# Mutating a minibinder against a DUF4265 domain-containing protein

The binder covered a surface made up of an exposed strand, a glycine-rich loop, a nonpolar patch and an arginine-bearing helix. This surface belonged to a DUF4265 domain-containing protein from Micromonosporaceae. None of these binders was made or assayed, and all structures and binding effects are predictions.

Target sequence: MLWWRTRYHLWTRWKNGSLLDRGDVGDYDKVYFPLESGDGGPSGESMWAEKLDRGLYRLDNNGFFAKVSRGDVVRVRVKWPILEVVEVVDRKRRTVRISFELPWPNRAERQTIREAVEPQDGEIEWAQPNLLTISFPKGKDPYALLEGVLGENARILEVDSTG

Starting minibinder, 67 residues: MTALDEAFLAFKDYLYILYKNKDGSKKLVVKVYEDEDGDDNIYVVVDFDENDNLVSMRVAPPESLFE

Backbone model:
Amino acid sequence: MLWWRTRYHLWTRWKNGSLLDRGDVGDYDKVYFPLESGDGGPSGESMWAEKLDRGLYRLDNNGFFAKVSRGDVVRVRVKWPILEVVEVVDRKRRTVRISFELPWPNRAERQTIREAVEPQDGEIEWAQPNLLTISFPKGKDPYALLEGVLGENARILEVDSTG
Amino acid sequence: MTALDEAFLAFKDYLYILYKNKDGSKKLVVKVYEDEDGDDNIYVVVDFDENDNLVSMRVAPPESLFE
């Protein structure tokens, strides 16, 4: 299967600098979260994670579909060529998953949401075109914190449980 | 080793989501460029049949991921 290694390699070289430089912050690997798929729905989601110990990783992303947050600790197994998550062993935060109807928020509106959320220790991630995750520490109430923040085109799809 | 396994290797440095259709066919959506604000992300979309053979591959902006 050499054709897509060549094609992919050309795109990466041309785009130069699209990958984040994490510097000297330890080893980051990619873990794969298997999901119970519905028809046409997500069956797996990858996330960045920092290795803590053999088979243990701390997530560096909120899950857009996987019910996990940045900072959660997971156990993995090698299922070559992936590191497959088999267990969530420690939950630190709750993630709220939000979709937007058209018109989607523009850059200024997204910045306004960020400015309302981050002082409350919210950690925000966008998946274009219309999906937002915000995680909060377990002790906070996401519904109360987001009251009046998201606007009329937003729909809260899901809030992770406390445990 | 399937073409899907080869895609997992080829895109090991990128985040992706795998979708599975009722007929067993799959779509791998790979974020190959992340814009600072997320508006101008660029994706590679790879379609597989029910046996994990490659069907197609394309570059897509966010609004055309499922077209």

The binder's first strand, from Tyr16 to Lys20, paired with the target backbone between Gly40 and Ser46. Its first helix lay against target Trp4 and the Trp80–Ile82 patch, while its acidic loop formed salt bridges with target Arg107 and Arg110.

## The acidic loop, first strand and helix

G38Q with D40N left predicted binding essentially unchanged, so the starting design remained the current lead. Binder Gln38 reached target Arg110 and Trp126, whereas neutral Asn40 gave up a salt bridge to target Arg107. The gain and loss may have cancelled.

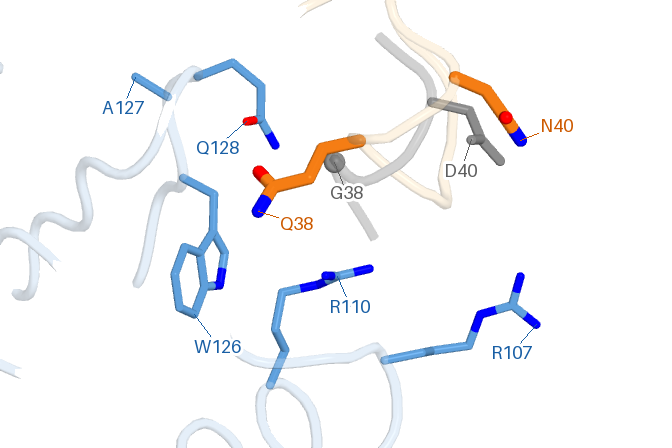
G38Q and D40N are shown with target Arg107, Arg110 and Trp126, with old side chains gray, new ones orange and target residues blue. In every panel, a dashed line is a polar contact in that particular model; the text goes by what most predictions agree on, which may be fewer bonds.

L15E with L18Q greatly reduced predicted binding. Binder Leu15 had nestled against target Lys30, Met47 and Trp48, but glutamate only grazed this area. Binder Gln18 kept the strand pairing and added hydrogen bonds to target Tyr32 and Ser43, making the lost nonpolar contact the likelier cause.

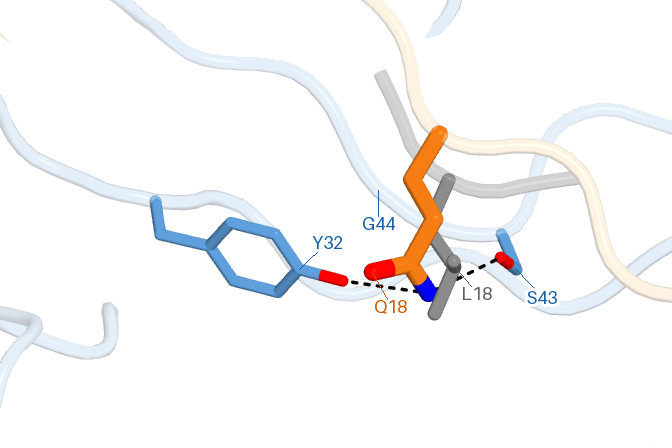
L18Q is shown with target Tyr32, Ser43 and Gly44.

F8Y with D39E improved predicted binding, and this variant became the current lead. Binder Tyr8 stayed on target Pro81 and Ile82 but left Tyr32, and binder Glu39 lacked the aspartate's salt bridges to target Arg107 and Arg110. Those changes did not explain the gain, although binder Lys22 acquired a backbone hydrogen bond to target Asp39.

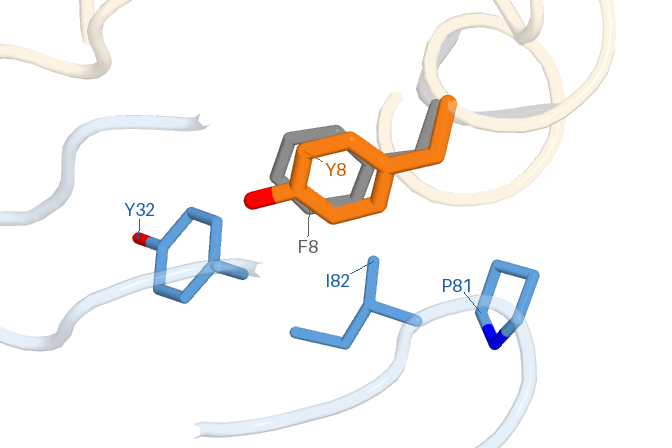
F8Y is shown with target Tyr32, Pro81 and Ile82.

## The paired strand and its surroundings

Predicted binding was reduced by K20N, Y33T, N41A and L65N together. Binder Asn20 gained a hydrogen bond to target Ser43 but lost the backbone pairing with Gly40. Binder positions 33, 41 and 65 let go of target Leu20, Trp126–Ala127 and Gln128, respectively, and the binder shifted.

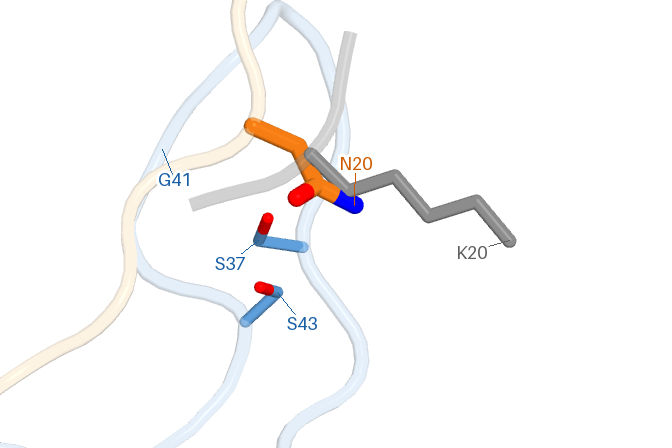
K20N appears with target Ser37, Gly41 and Ser43.

Combining Y8W, Y16L, K22E and E39N sharply reduced predicted binding, and the binder could not be placed reliably. The ring of binder Tyr16 had rested on target Lys30 and Tyr32, a fit that leucine may not reproduce. Binder Glu22 might also have been repelled by target Asp39.

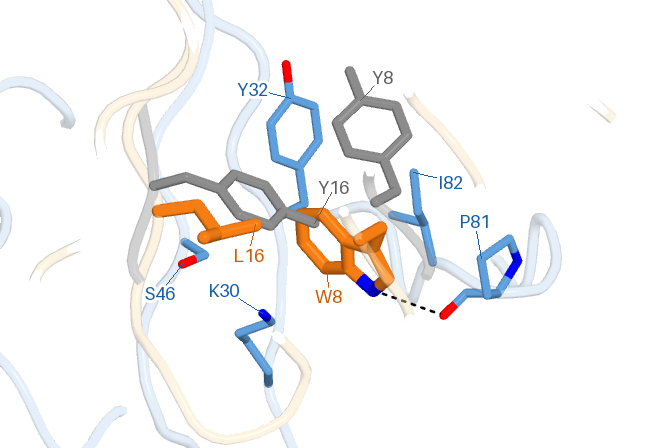
Y16L and Y8W appear with target Lys30, Tyr32, Pro81 and Ile82.

Y33W with R58Q reduced predicted binding. Binder Tyr33 had leaned on target Leu20, and the bulkier tryptophan found no lasting partner. Binder position 58 had none before or after, though an effect of its lost charge could not be excluded.

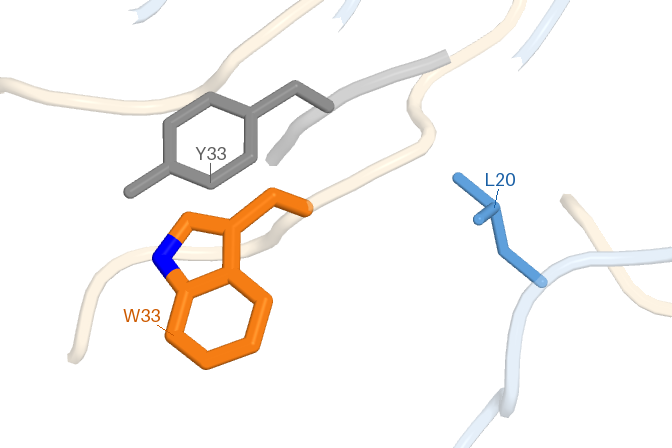
Y33W is shown with target Leu20.

A variant carrying D5V, Y14W, V32F and L65S showed reduced predicted binding. Binder Val5 added contact with target Trp80, but the enlarged residues 14 and 32 both lost target Leu10, and binder Ser65 only skimmed target Gln128. The binder moved, possibly to accommodate the larger rings.

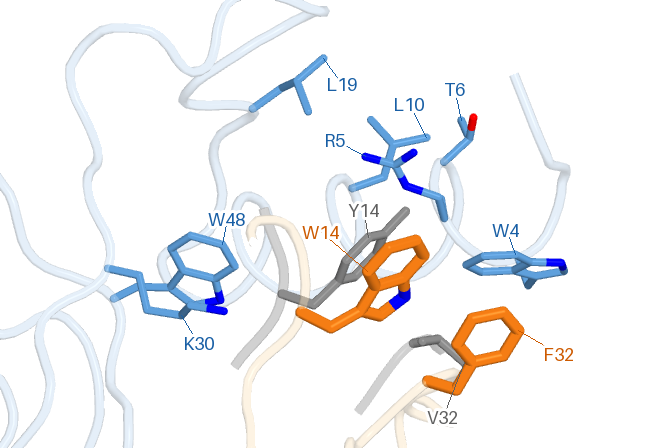
Y14W and V32F are drawn with target Leu10, Lys30 and Trp48.

With D13P, Y16L, D35A and Y43W, predicted binding was greatly reduced, and no dependable bound arrangement emerged. The mutations removed the binder's Tyr16 ring, the Asp35 charge that paired with target Arg107, and the Tyr43 hydroxyl that bonded to the backbone of target Ala127. Proline may also have strained the binder loop at position 13.

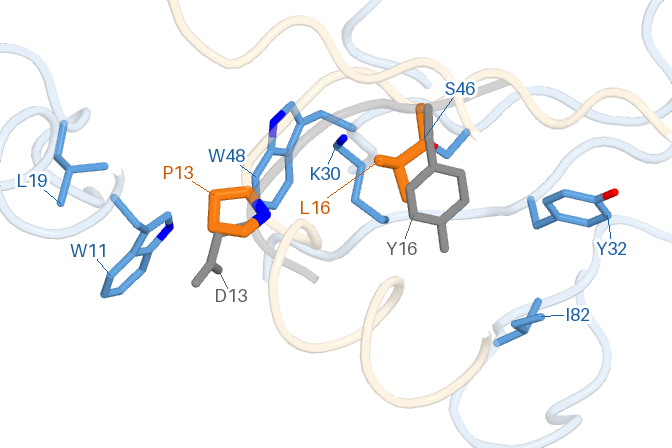
Y16L and D13P are drawn with target Lys30, Tyr32 and Trp48.

Y8L with Y16P severely reduced predicted binding and left the binder's position uncertain. Proline lacks a backbone amide hydrogen and suits strands poorly, so it probably disrupted the pairing with target Ser46. The binder also lost its aromatic ring beside target Pro81 and Ile82.

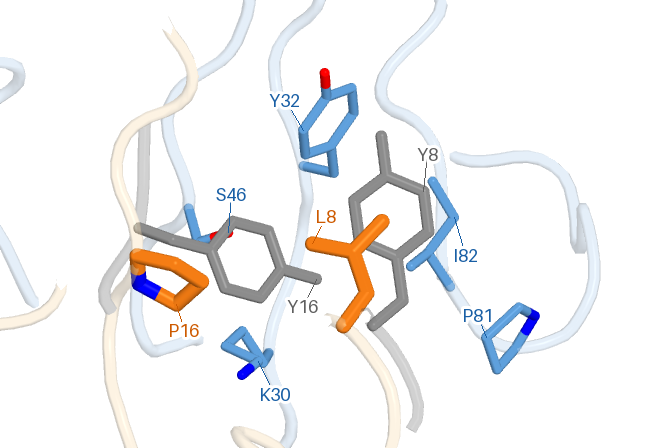
Y16P and Y8L appear with target Tyr32, Ser46, Pro81 and Ile82.

Y16Q with D37I greatly reduced predicted binding. Binder Gln16 kept the backbone bonds to target Ser46 and hydrogen-bonded to Lys30, but the ring's packing was gone, suggesting that pairing alone was insufficient. Binder Ile37 also traded salt bridges to target Arg107 and Arg114 for packing along that helix, so either mutation could have been responsible.

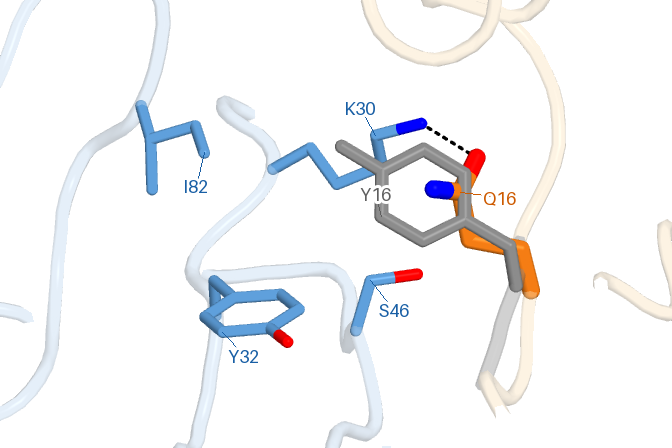
Y16Q is shown with target Lys30, Tyr32 and Ser46.

## The nonpolar patches and flanking loops

L9Y with N21Q reduced predicted binding. Binder Tyr9 covered target Trp80 and Pro81 as leucine had, and binder position 21 stayed peripheral. The cost may have been indirect, since binder Asp5 left target Pro81 and binder Lys22 lost its bond to target Asp39.

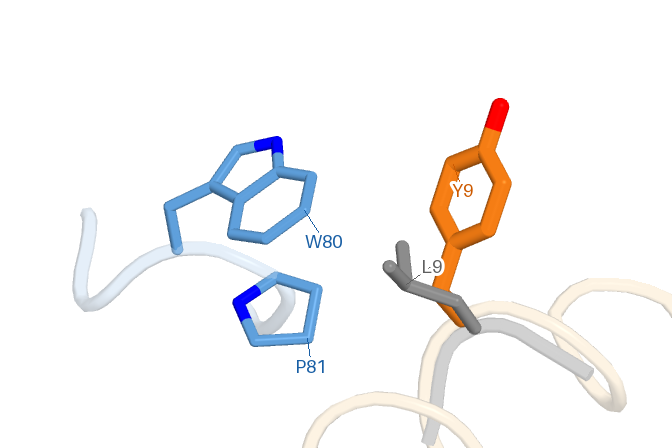
L9Y is shown with target Trp80 and Pro81.

Together, I17T, E34P, G38P and L65I improved predicted binding and were carried into the current lead. The binder repositioned, and its Pro38 settled against target Arg110, Trp126, Gln128 and Pro129, where glycine had made only glancing contact. Binder Thr17 kept target Phe65 but not Glu45, while binder Pro34 and Ile65 made little or no contact. Proline's added surface and rigidity at position 38 plausibly helped, but that mutation was not isolated.

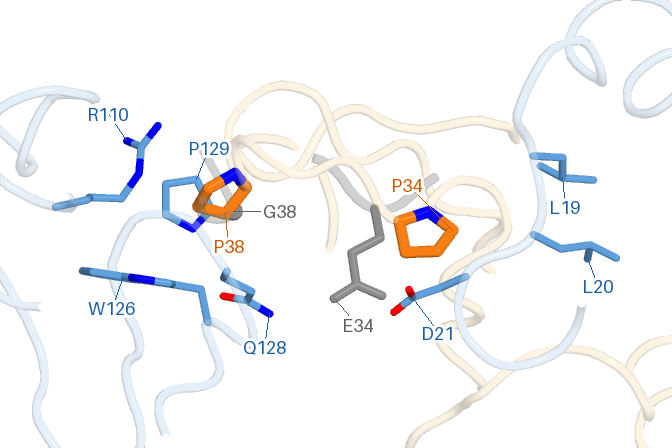
G38P and E34P appear with target Leu20, Arg110, Trp126 and Pro129.

L15N, K20H, V32I and P34N left predicted binding much reduced. Binder Asn15 exchanged leucine's packing around target Met47 and Trp48 for a hydrogen bond to Asn61, and binder Ile32 lost target Trp11. A new bond from binder His20 to target Ser43 evidently did not compensate. As with L15E, binder Phe11 and Tyr16 lost interactions with target Lys30.

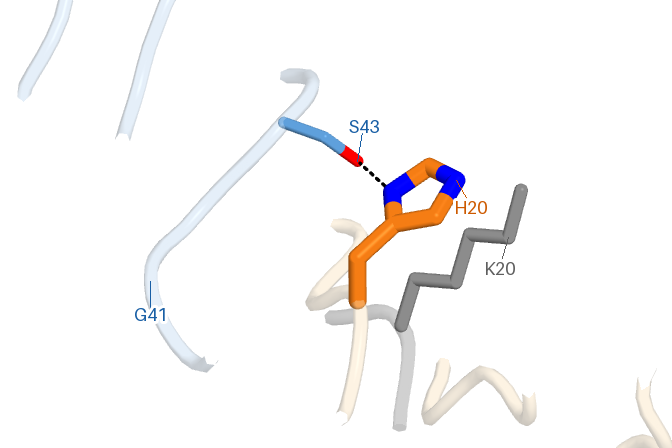
K20H is drawn with target Gly41 and Ser43.

Predicted binding was about the same after M57L and I65T, which were not kept. Binder Leu57 retained target Trp3 and Trp4 while losing Arg7, so another nonpolar side chain appeared adequate. Binder position 65 still only brushed target Gln128.

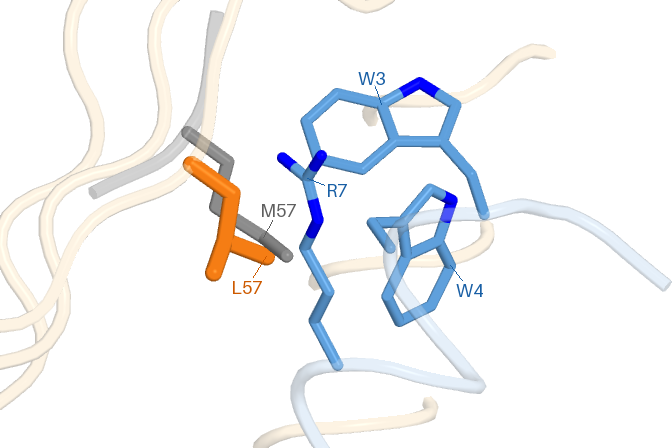
M57L is drawn with target Trp3, Trp4 and Arg7.

E6V with P34G left predicted binding effectively unchanged, and the current lead stood. Binder Glu6 had made only faint contact with target Met1 and Trp4, and valine made none that lasted. Binder position 34 stayed off the target, suggesting that its proline was dispensable.

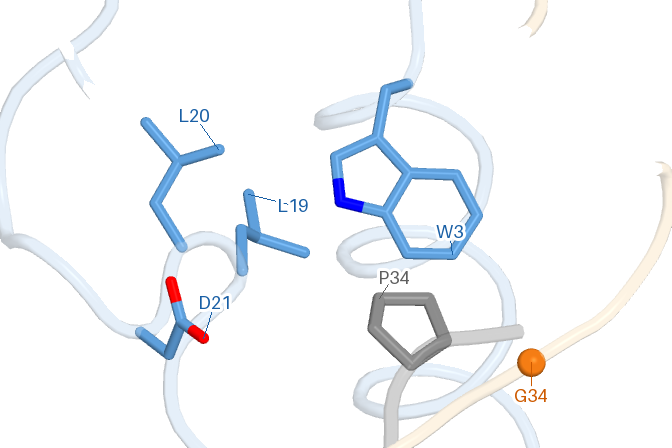
P34G appears with target Trp3, Leu19, Leu20 and Asp21.

## The target's glycine-rich loop and adjoining strand

A7G with Y19G drastically reduced predicted binding, yielding no trustworthy model of the complex. Binder Ala7 had touched target Trp4, and binder Tyr19 had lain across target Gly41 and Pro42. Glycine removed both side chains and may have loosened the binder's helix and strand.

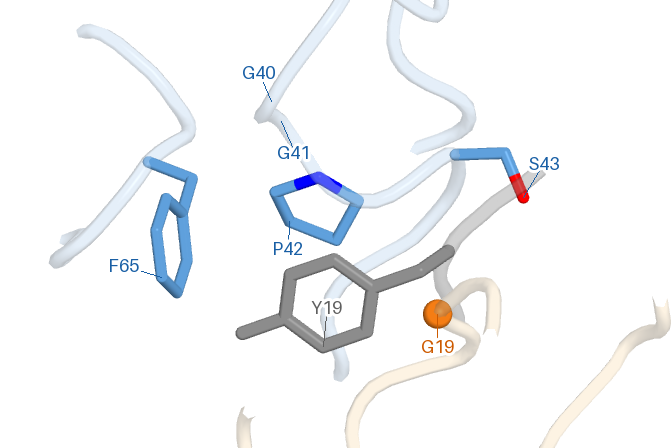
Y19G is shown with target Gly41, Pro42 and Phe65.

F11M with K20Q made no appreciable difference to predicted binding and was not retained. Binder Met11 lost the ring's contacts with target Trp4 and Tyr8 but kept the backbone bond to Lys30. Binder Gln20 still paired with target Gly40 and Gly41, consistent with both positions acting mainly through their backbones.

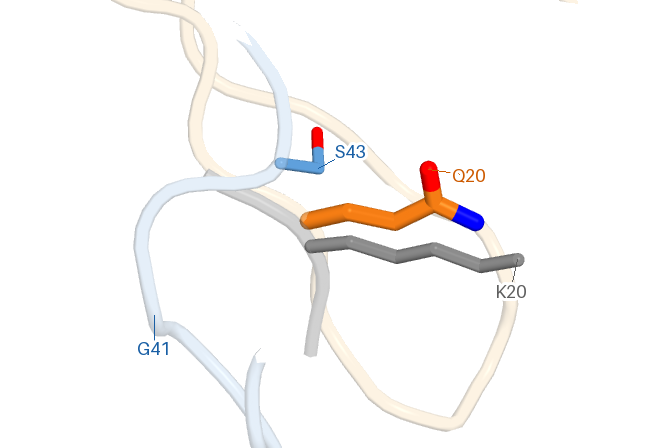
K20Q is shown with target Gly41 and Ser43.

E6K with K22N improved predicted binding, making this variant the current lead. Binder Lys6 stayed clear of the target, and binder Asn22 kept contact with target Asp39 while adding a backbone hydrogen bond to it. That bond had also appeared in variants with unchanged predicted binding, so the contacts left the gain unexplained.

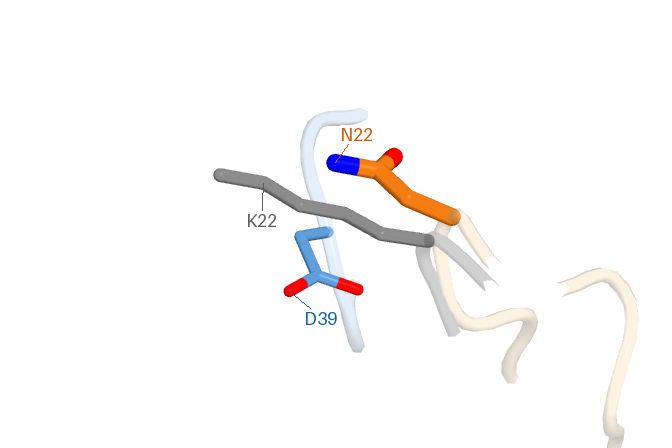
K22N appears with target Asp39, with the old binder overlaid on the new pose.

Y8F, L15Y, Y19N and I65T jointly reduced predicted binding. Binder Tyr15 left the leucine's site for target Glu45 and Phe64, and binder Phe11 and Tyr16 again lost interactions with target Lys30. Binder Phe8 and Asn19 lost target Tyr32 and Gly41, respectively. New polar contacts, including one from binder Thr65 to target Gln128, apparently fell short of offsetting this.

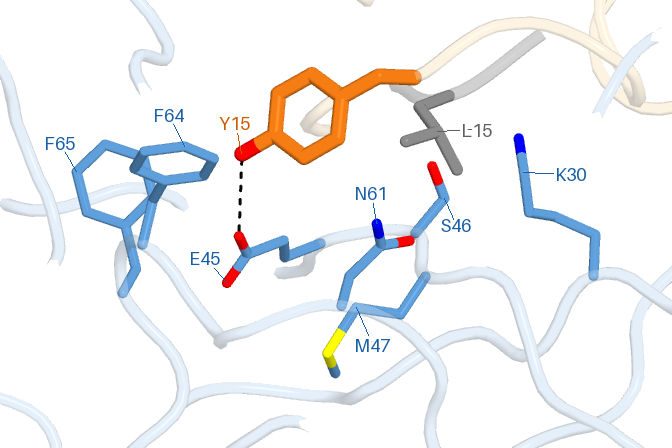
L15Y is drawn with target Lys30, Glu45, Met47 and Phe64.

## The whole interface

The best design was the E6K and K22N variant, which also inherited F8Y, D39E, I17T, E34P, G38P and L65I. Its predicted binding was greatly improved over the start, and its interface was modelled with confidence.

Final sequence: MTALDKAYLAFKDYLYTLYKNNDGSKKLVVKVYPDEDPEDNIYVVVDFDENDNLVSMRVAPPESIFE

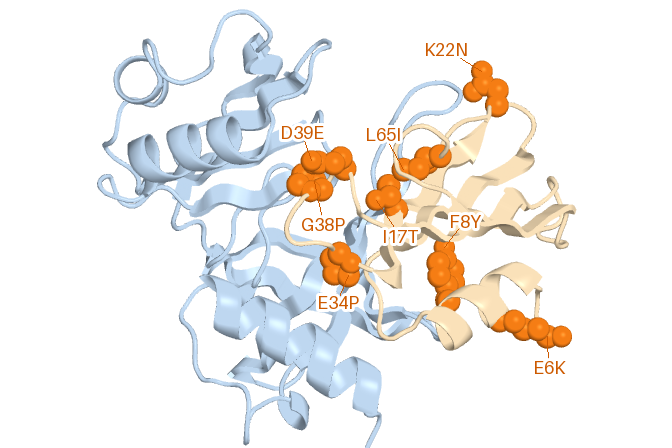
The final complex shows the target in pale blue, the binder in pale orange and side chains that differ from the start as orange spheres.

The predictions favored a binder strand paired with target Gly40–Ser46, supported by leucine at binder position 15 and tyrosines at 16 and 19. Every variant that replaced one of these had reduced predicted binding, although each also carried other mutations. On one flank, the favored binder set an aromatic residue at 8 and leucine at 9 against the target's Trp80–Ile82 patch. On the other, it placed Pro38 against target Trp126 and Pro129, with acidic residues at 37 and 39 near target Arg107 and Arg110.

Binder positions 6, 11, 34 and 57 tolerated the substitutions tried. The predictions argued against proline or glycine in the paired strand, bulkier rings at binder positions 9, 14, 32 and 33, and giving up nonpolar packing for extra side-chain hydrogen bonds.